# Fitting a nanobody to an archaeal cupin

An arginine sits on a strand of this target, a cupin type-2 domain-containing protein from Archaea, offering both a positive charge and a long flank to lean against. Around it lie two prolines, two isoleucines and some acidic side chains. Here we rank a series of nanobody variants against that surface. All structures and binding outcomes are computed predictions, not measurements.

Target sequence: MLGMIVKHLSEVVPERDGDFTRWYLSRADRGHSLAVRYVELTGIVPPHTHDVEETIFYIEGKGLARVGGKEVRVKPGTMVVVPPGTVHSSIREGLEPLRYLAIFVGSPDL

Starting nanobody: EVQLVESGGGLVQPGRSLTLSCAASGFTFDPIFEGWYRQAPGKQRELVAAIYKDVTSYIDSVRGRFTISRDNAKNSIYLQMNSLRPEDTALYYCARDEEDENTGKAYYYWGQGTQVTVSS

In silico complex, binder last:
């Protein structure tokens, strides 16, 4: 049975990898169906895919995203659903990092 | 056959400028992403600057010093590097990503690299 998870960003040690800083709020491999990450991106997200669905909710920053053959301007409050296996990318505009929640149905890396 | 050919690297003193060029040829589709990456000795390759349509983006360490641009007629991208620092020393690669219009599959292409060395 899945239990309640309560986490605040201040309680999570972030993992840094170049332009990405990720706070792992929930992992699919811990008895939960969704992987949930808070992400701070100081660079660019080149085109890529993964075989699980991703929902992205943008909190800060703005930019241009491409999901499949469609282009979307993203800004705080924008939500984007990326279907499984869909090529997607984004380029941040301006000086602010892109900050967002990334929610995956399953594990994006496993 | 597709090619990305970088040029413009060299040895320069700190504070000077270089312009890198990347000529693309043989490609069938329009790019969905173009950019410059760099790899310093002993480090992982990092994205430096990107361009798509009218939008450009940079990593923080080069913002305000480097400018990426595209010449559609020449199918080329450029990186203007001003106020160069020793920390900018690296092998610089041009990258181009395409999407096959029929399948939606992405293809990723790299140039051979051009060396930039910034030292006294």
């Amino acid at each position: 049975m899945l239990g309640m998870i309560v986490k605040h960003l201040s309680e999570v040690v972030p993992e840094r990898d170049g332009d990405f800083t990720r706070w792992y709020l929930s992992r699919a491999d811990r008895g939960h169906s969704l992987a949930v990450r808070y992400v701070e991106l100081t660079g660019i997200v080149p085109p890529h895919t993964h075989d699980v669905e991703e929902t992205i909710f943008y909190i800060e920053g703005k930019g241009l995203a491409r999901v499949g053959g469609k282009e979307v301007r993203v800004k705080p409050g924008t939500m984007v659903v990326v279907p499984p296996g869909t090529v997607h990318s984004s380029i941040r505009e301006g000086l602010e990092p892109l900050r967002y929640l990334a929610i995956f149905v399953g594990s994006p890396d496993l | 056959e597709v090619q990305l050919v970088e040029s413009g690297g060299g040895l320069v003193q700190p504070g000077r400028s270089l312009t890198l060029s990347c000529a693309a040829s043989g490609f069938t589709f329009d790019p969905i992403f173009e950019g410059w990456y760099r790899q310093a000795p002993g480090k992982q390759r990092e994205l430096v600057a990107a361009i798509y349509k009218d939008v450009t983006s940079y990593i923080d360490s080069v913002r305000g010093r480097f400018t990426i641009s595209r010449d559609n007629a020449k199918n080329s991208i450029y990186l203007q590097m001003n106020s160069l620092r020793p920390e900018d020393t690296a092998l610089y690669y041009c990258a181009r990503d395409e999407e096959d219009e029929n399948t939606g599959k992405a293809y990723y292409y790299w140039g051979q690299g051009t060396q930039v060395t910034v030292s006294s």

Residues are numbered sequentially along each chain, without an antibody numbering scheme. Each step mutates the baseline, meaning the best design so far.

## 1. I32Y and S57D

I32Y with S57D leaves the nanobody a weaker predicted binder. In the baseline, I32 in CDR1 rests against the target's P47 and R66, and S57 in CDR2 against its I44. The variant has no reliable pose, so added bulk and added charge are both suspects. Neither mutation is kept.

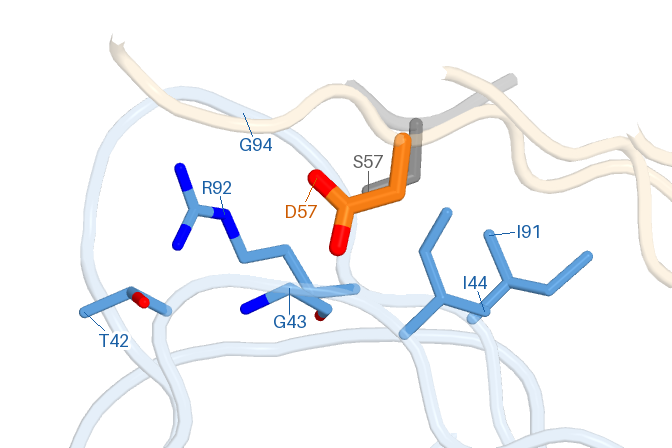
S57D laid onto the earlier pose near target G43, I44 and I91, with the old side chain gray, the new one orange and target residues blue. Dashes in these pictures mark polar contacts in a single prediction; the discussion ignores those that don't recur across predictions.

## 2. F33Y and I51F

The F33Y, I51F variant is expected to bind far more weakly than the baseline. F33 in CDR1 covers the target's I44, P46 and P47, a nonpolar patch suited to a plain aromatic ring. I51 in CDR2 makes no consistent contact. The variant cannot be placed with confidence: the new hydroxyl may fit poorly, or the larger residue at 51 may distort CDR2.

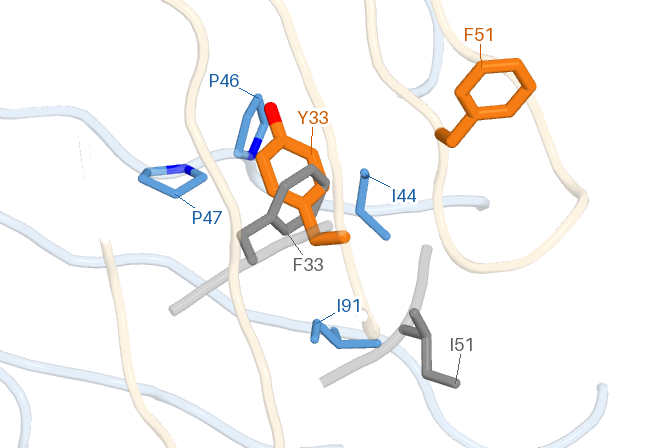
F33Y and I51F beside target I44, P46, P47 and I91.

## 3. I32H and K53R

Set against the baseline, the I32H, K53R variant has superior predicted binding. H32 gives up the target's P47 but stays against R66 and adds a hydrogen bond to it, which an isoleucine side chain cannot make. R53 in CDR2 preserves the salt bridge to target E71, though it approaches the like-charged R73.

Elsewhere, the binder's D97 gains a salt bridge to R66, its Y52 and V55 reach target I44 and G43, and its A106 leaves target V87. Both mutations carry forward and share the credit.

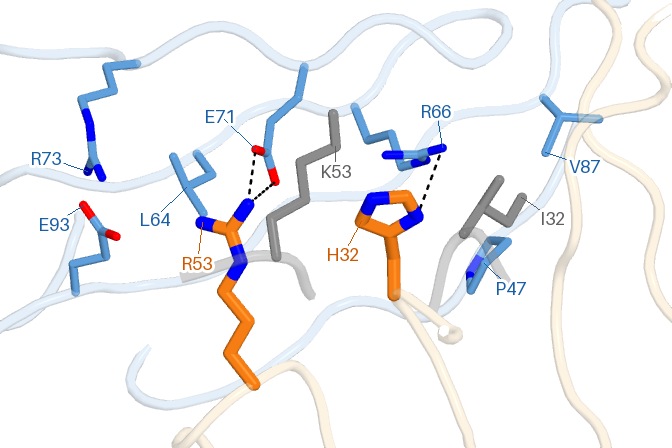
I32H and K53R with target P47, R66, E71 and R73.

## 4. H32T and S57I

Introducing H32T and S57I is expected to lower binding sharply. In the baseline, H32 hydrogen-bonds to target R66, while S57 nestles against target G43 and I44 and hydrogen-bonds to D19 and the I44 backbone. Isoleucine has no hydroxyl to offer, and threonine may be too short to reach R66, though there is no trustworthy pose to check.

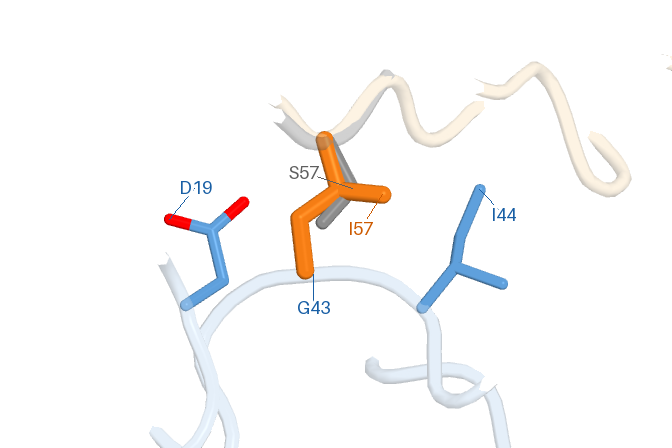
S57I laid onto the earlier pose beside target D19, G43 and I44.

## 5. E99S and Y108W

The binder with E99S and Y108W is predicted to outbind the baseline. Both sit in CDR3. E99 began with a salt bridge to target R66 but by now only grazes G69, so serine, which brushes R66, G69 and V87, probably sacrifices little. W108 meets target P47 as tyrosine did, and its broader ring may cover the proline better.

The binder's A106 regains V87, while its H32 stops leaning on R66, Y52 leaves I44 and D97 loses its salt bridge. Despite this mixed picture, the pair joins the baseline.

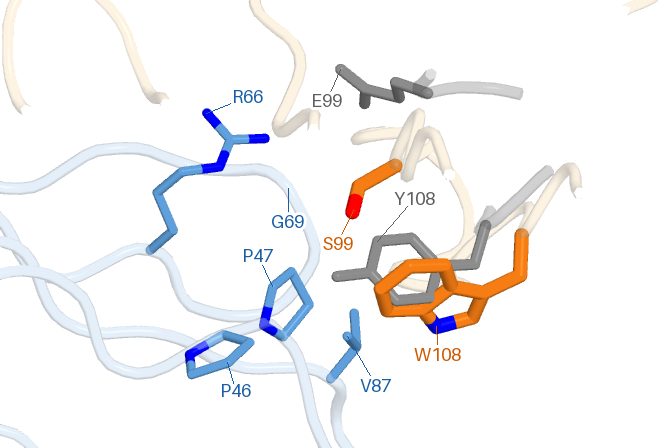
E99S and Y108W with target P47, R66, G69 and V87.

## 6. D97N

D97N is a keeper, with better predicted binding. This CDR3 residue stays against the target's P47 and now hydrogen-bonds to R66. The binder's S99 also gains a hydrogen bond to R66 and settles against target G69. As a lone mutation, D97N earns the credit. The aspartate had already lost its salt bridge, and a neutral amide is plausibly easier to accommodate beside a proline.

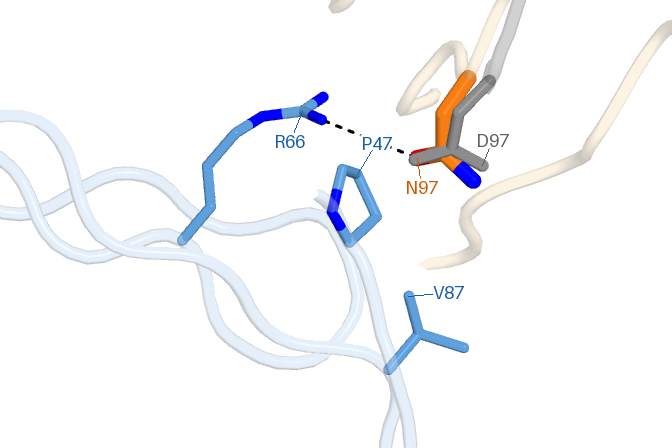
D97N with target P47, R66 and V87.

## 7. R53E

R53E leaves the nanobody a far weaker binder in the prediction. R53 forms a salt bridge with the target's E71, and the mutation would put two negative charges face to face. No dependable pose emerges, and repulsion replacing attraction is the likely reason. The baseline stands.

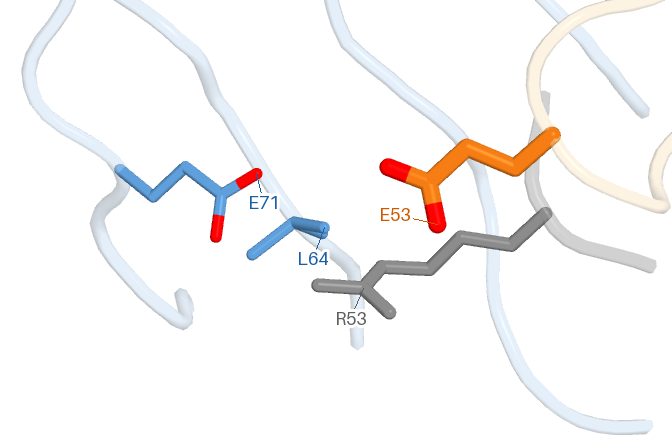
R53E beside target L64 and E71.

## 8. V55T and S99R

The V55T, S99R variant is predicted to show much weaker binding than the baseline. V55 in CDR2 lies among the target's G43, I44 and I91, where threonine would bring a hydroxyl into greasy surroundings. S99 hydrogen-bonds to target R66, which an arginine might repel. The variant's placement is uncertain, and either change could be responsible.

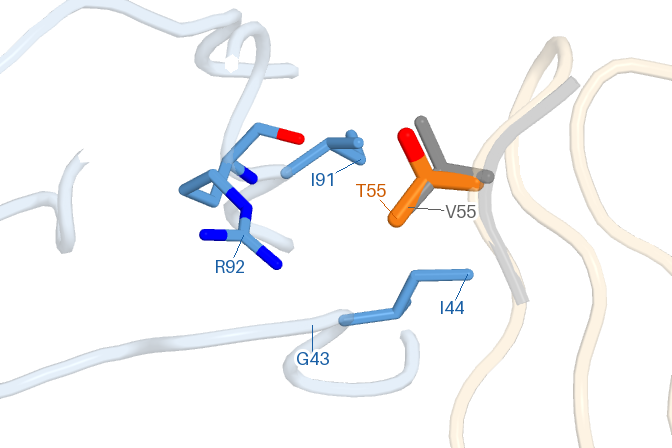
V55T laid onto the earlier pose near target G43, I44 and I91.

## 9. R53K and A106D

Compared with the baseline, the R53K, A106D variant comes out superior in modelled binding. Lysine, the starting residue at 53, maintains the salt bridge to target E71. In CDR3, A106 no longer has a steady partner, whereas D106 sits against target V87.

The binder's N97 and S99 lose their hydrogen bonds to R66, and S99 eases away from G69, so the contacts do not fully explain the gain. Both mutations are kept.

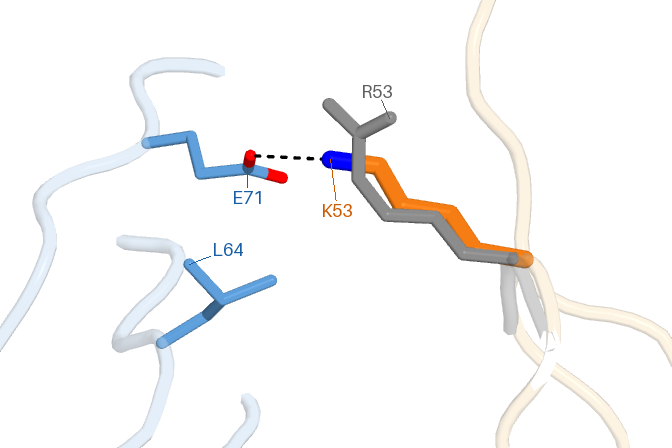
R53K beside target L64 and E71.

## 10. F33V and T56V

Introducing F33V and T56V is predicted to lower binding greatly. Where F33 spans the target's I44, P46 and P47, valine reaches only P47. Position 56 in CDR2 skims target D19, G43 and I44 with either side chain. The binder's K53 also loses its salt bridge, although S57 and framework R63 add contacts at target D19 and G18. The missing ring seems the likelier cause.

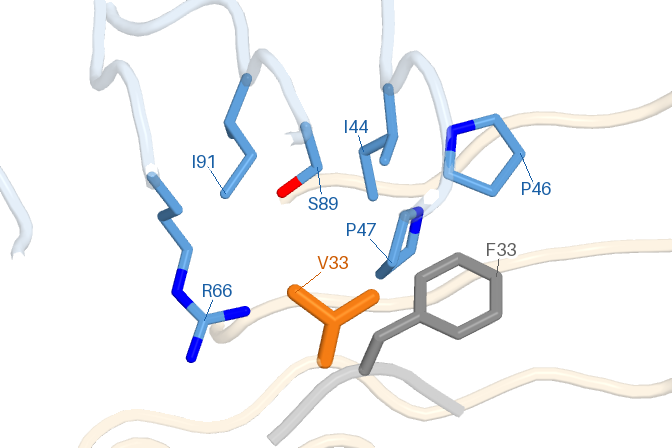
F33V with target I44, P46 and P47.

## 11. E101K and W108D

The binder with E101K and W108D is expected to underperform the baseline by a wide margin. In CDR3, E101 rests on the target's G69 and W108 on its P47, and neither replacement holds a steady contact. The binder's Y52 also loses a hydrogen bond to target R66. Trading a broad ring for a small acid beside a proline looks costly, but E101K may contribute.

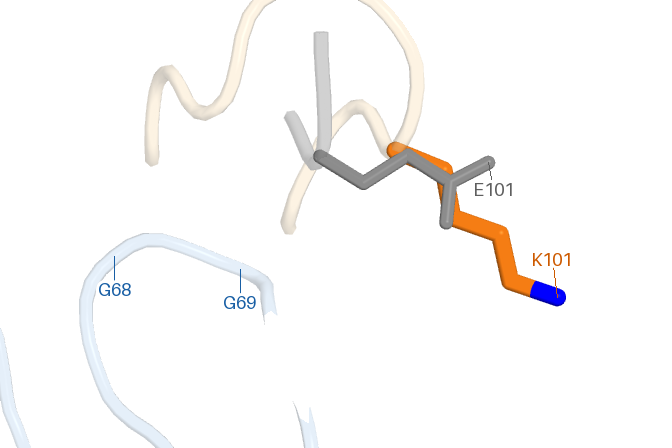
E101K near target G68 and G69.

## 12. F33Y and K53Y

The F33Y, K53Y variant is one to drop, as its predicted binding is worse. Y33 still covers the target's I44, P46 and P47. Y53 lies against target L64, E71 and I91, but replaces the salt bridge to E71 with a hydrogen bond.

The binder's Y52 shifts its packing from R66 to I44, and its framework L47 loses target P46. The added surface may not repay the lost charge pairing. F33Y can evidently hold a pose, which hints that I51F contributed in step 2.

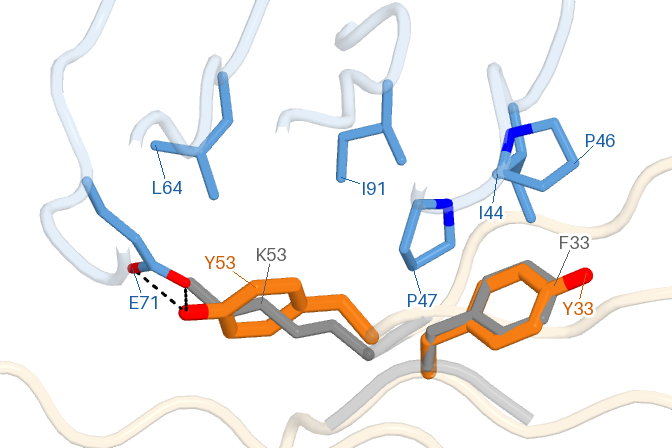
F33Y and K53Y with target I44, P46, P47, L64, E71 and I91.

## 13. Y52E and G104N

Y52E with G104N leaves a much weaker predicted binder. Y52 in CDR2 hydrogen-bonds to the target's R66 and E71 while resting against R66 and I91. Glutamate removes the ring and would bring a negative charge near E71. G104 in CDR3 only brushes target G68 and V87, so Y52E is the stronger suspect, though the variant yields no convincing pose.

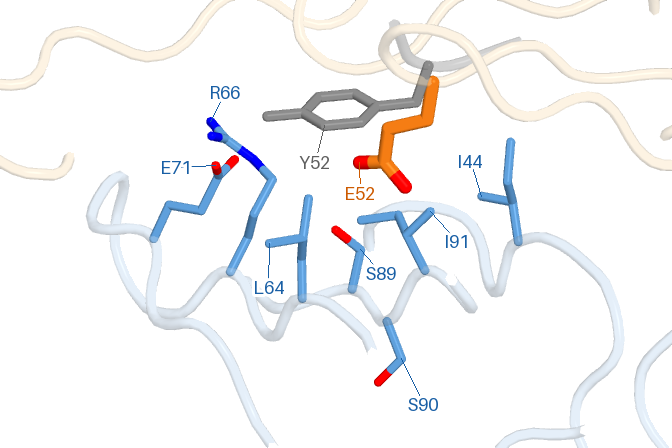
Y52E laid onto the earlier pose among target R66, E71 and I91.

## 14. F33D and Y52D

The F33D, Y52D variant is expected to bind far more weakly than the baseline. It removes the ring covering the target's I44, P46 and P47, along with the one linking R66, E71 and I91. No reliable pose remains, probably because short, charged aspartates cannot fill either space and are costly to strip of water.

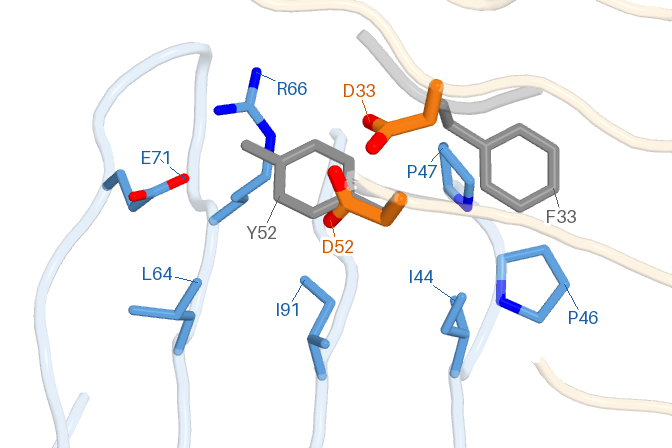
F33D and Y52D laid onto the earlier pose with target I44, P46, P47, R66, E71 and I91.

## 15. S99Y and E101R

Set against the baseline, the S99Y, E101R variant has inferior computed binding. Y99 turns serine's glancing contacts into firmer ones with the target's G68, G69 and V87. R101 hydrogen-bonds to the backbone of G69, where glutamate simply rested. These contacts do not explain the decline.

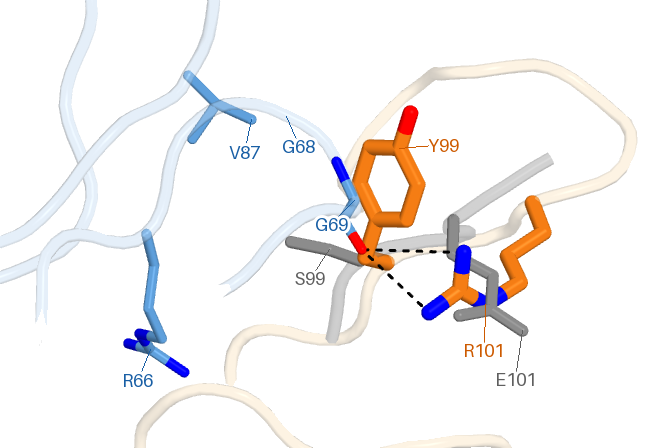
S99Y and E101R with target R66, G68, G69 and V87.

## 16. S57F and D100Y

Introducing S57F and D100Y is expected to cut binding severely. Phenylalanine would remove the hydroxyl that suits target D19 and the I44 backbone, and would probably crowd G43. D100 in CDR3 hardly reaches target G68. The variant has no settled pose, but the result fits the earlier losses involving S57D and S57I.

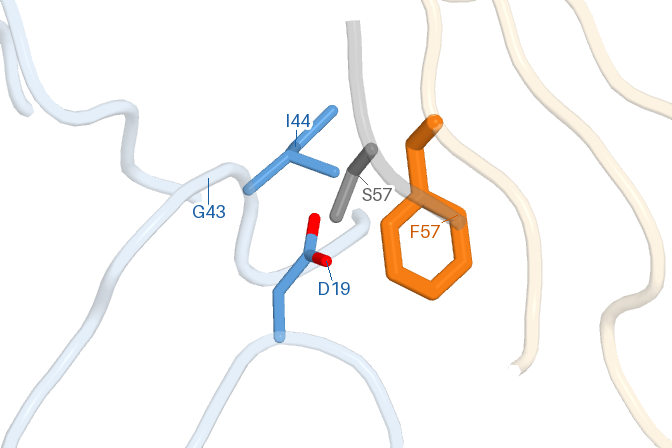
S57F beside target D19, G43 and I44.

## 17. S99Y and D106Y

The binder with S99Y and D106Y is predicted to underperform the baseline. Y99 leans on the target's G69, which serine only grazed. Y106 retains aspartate's contact with target V87, adds G68 and G69, and hydrogen-bonds to the G69 backbone. Again the extra contact brings no benefit, for no evident reason.

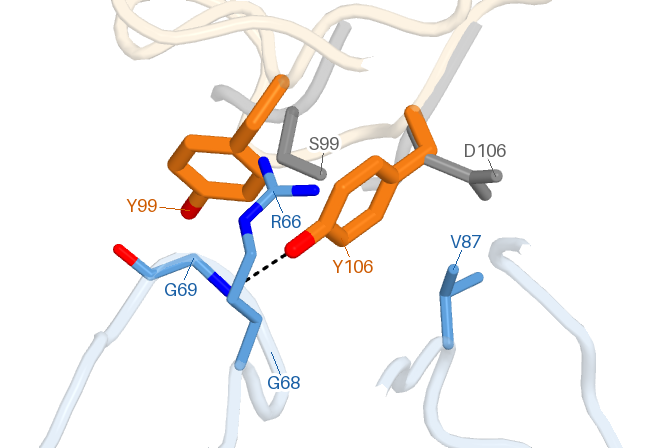
S99Y and D106Y with target R66, G68, G69 and V87.

## 18. E101L and G104I

The E101L, G104I variant is dropped, with worse predicted binding. L101 meets the target's G69 just as glutamate did, and I104 presses on target G68, which glycine only brushed. The contacts offer no clear cause, though CDR3 may miss glycine's flexibility or glutamate's charge.

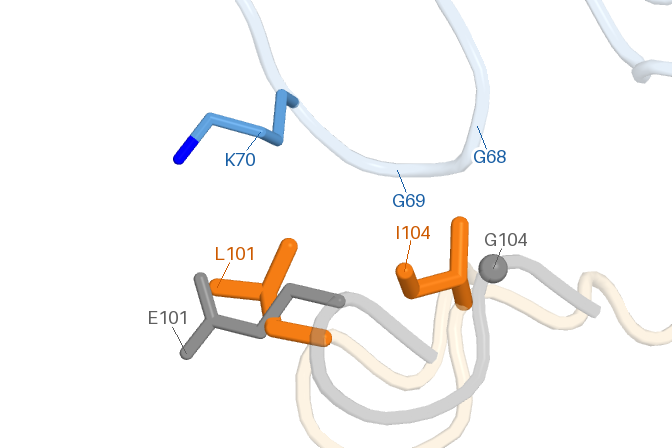
E101L and G104I near target G68, G69 and K70.

## The best design and what the target wants

The best design is the one from step 9, whose predicted binding is far better than the start's and whose interface is modelled with confidence. It carries I32H, D97N, E99S, A106D and Y108W.

Final sequence: EVQLVESGGGLVQPGRSLTLSCAASGFTFDPHFEGWYRQAPGKQRELVAAIYKDVTSYIDSVRGRFTISRDNAKNSIYLQMNSLRPEDTALYYCARNESDENTGKDYWYWGQGTQVTVSS

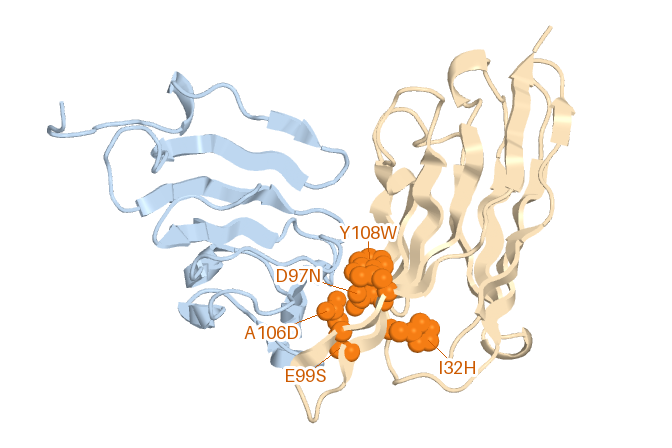
The final complex, with the target pale blue, the binder pale orange and side chains that differ from the start as orange spheres.

The predictions favor aromatic rings over the target's nonpolar patch: binder F33 across I44, P46 and P47, and W108 on P47. In CDR2 they favor Y52 between target R66, E71 and I91, a positive charge at 53 facing E71, nonpolar V55 against the two isoleucines, and small, polar S57 beside D19. The binder's Y58 backbone and framework R63 also engage D19.

Around that core, the favored binder has neutral asparagine at 97, histidine at 32, serine at 99 and acids at 101 and 106. Most of these preferences are inferred from paired mutations, since only D97N and R53E were tested alone.

The predictions argue against an acid at binder position 53, against shrinking or charging the aromatic residues, and against bulk at 57. They also disfavor larger CDR3 side chains near the target's G68 and G69, even when those add contacts.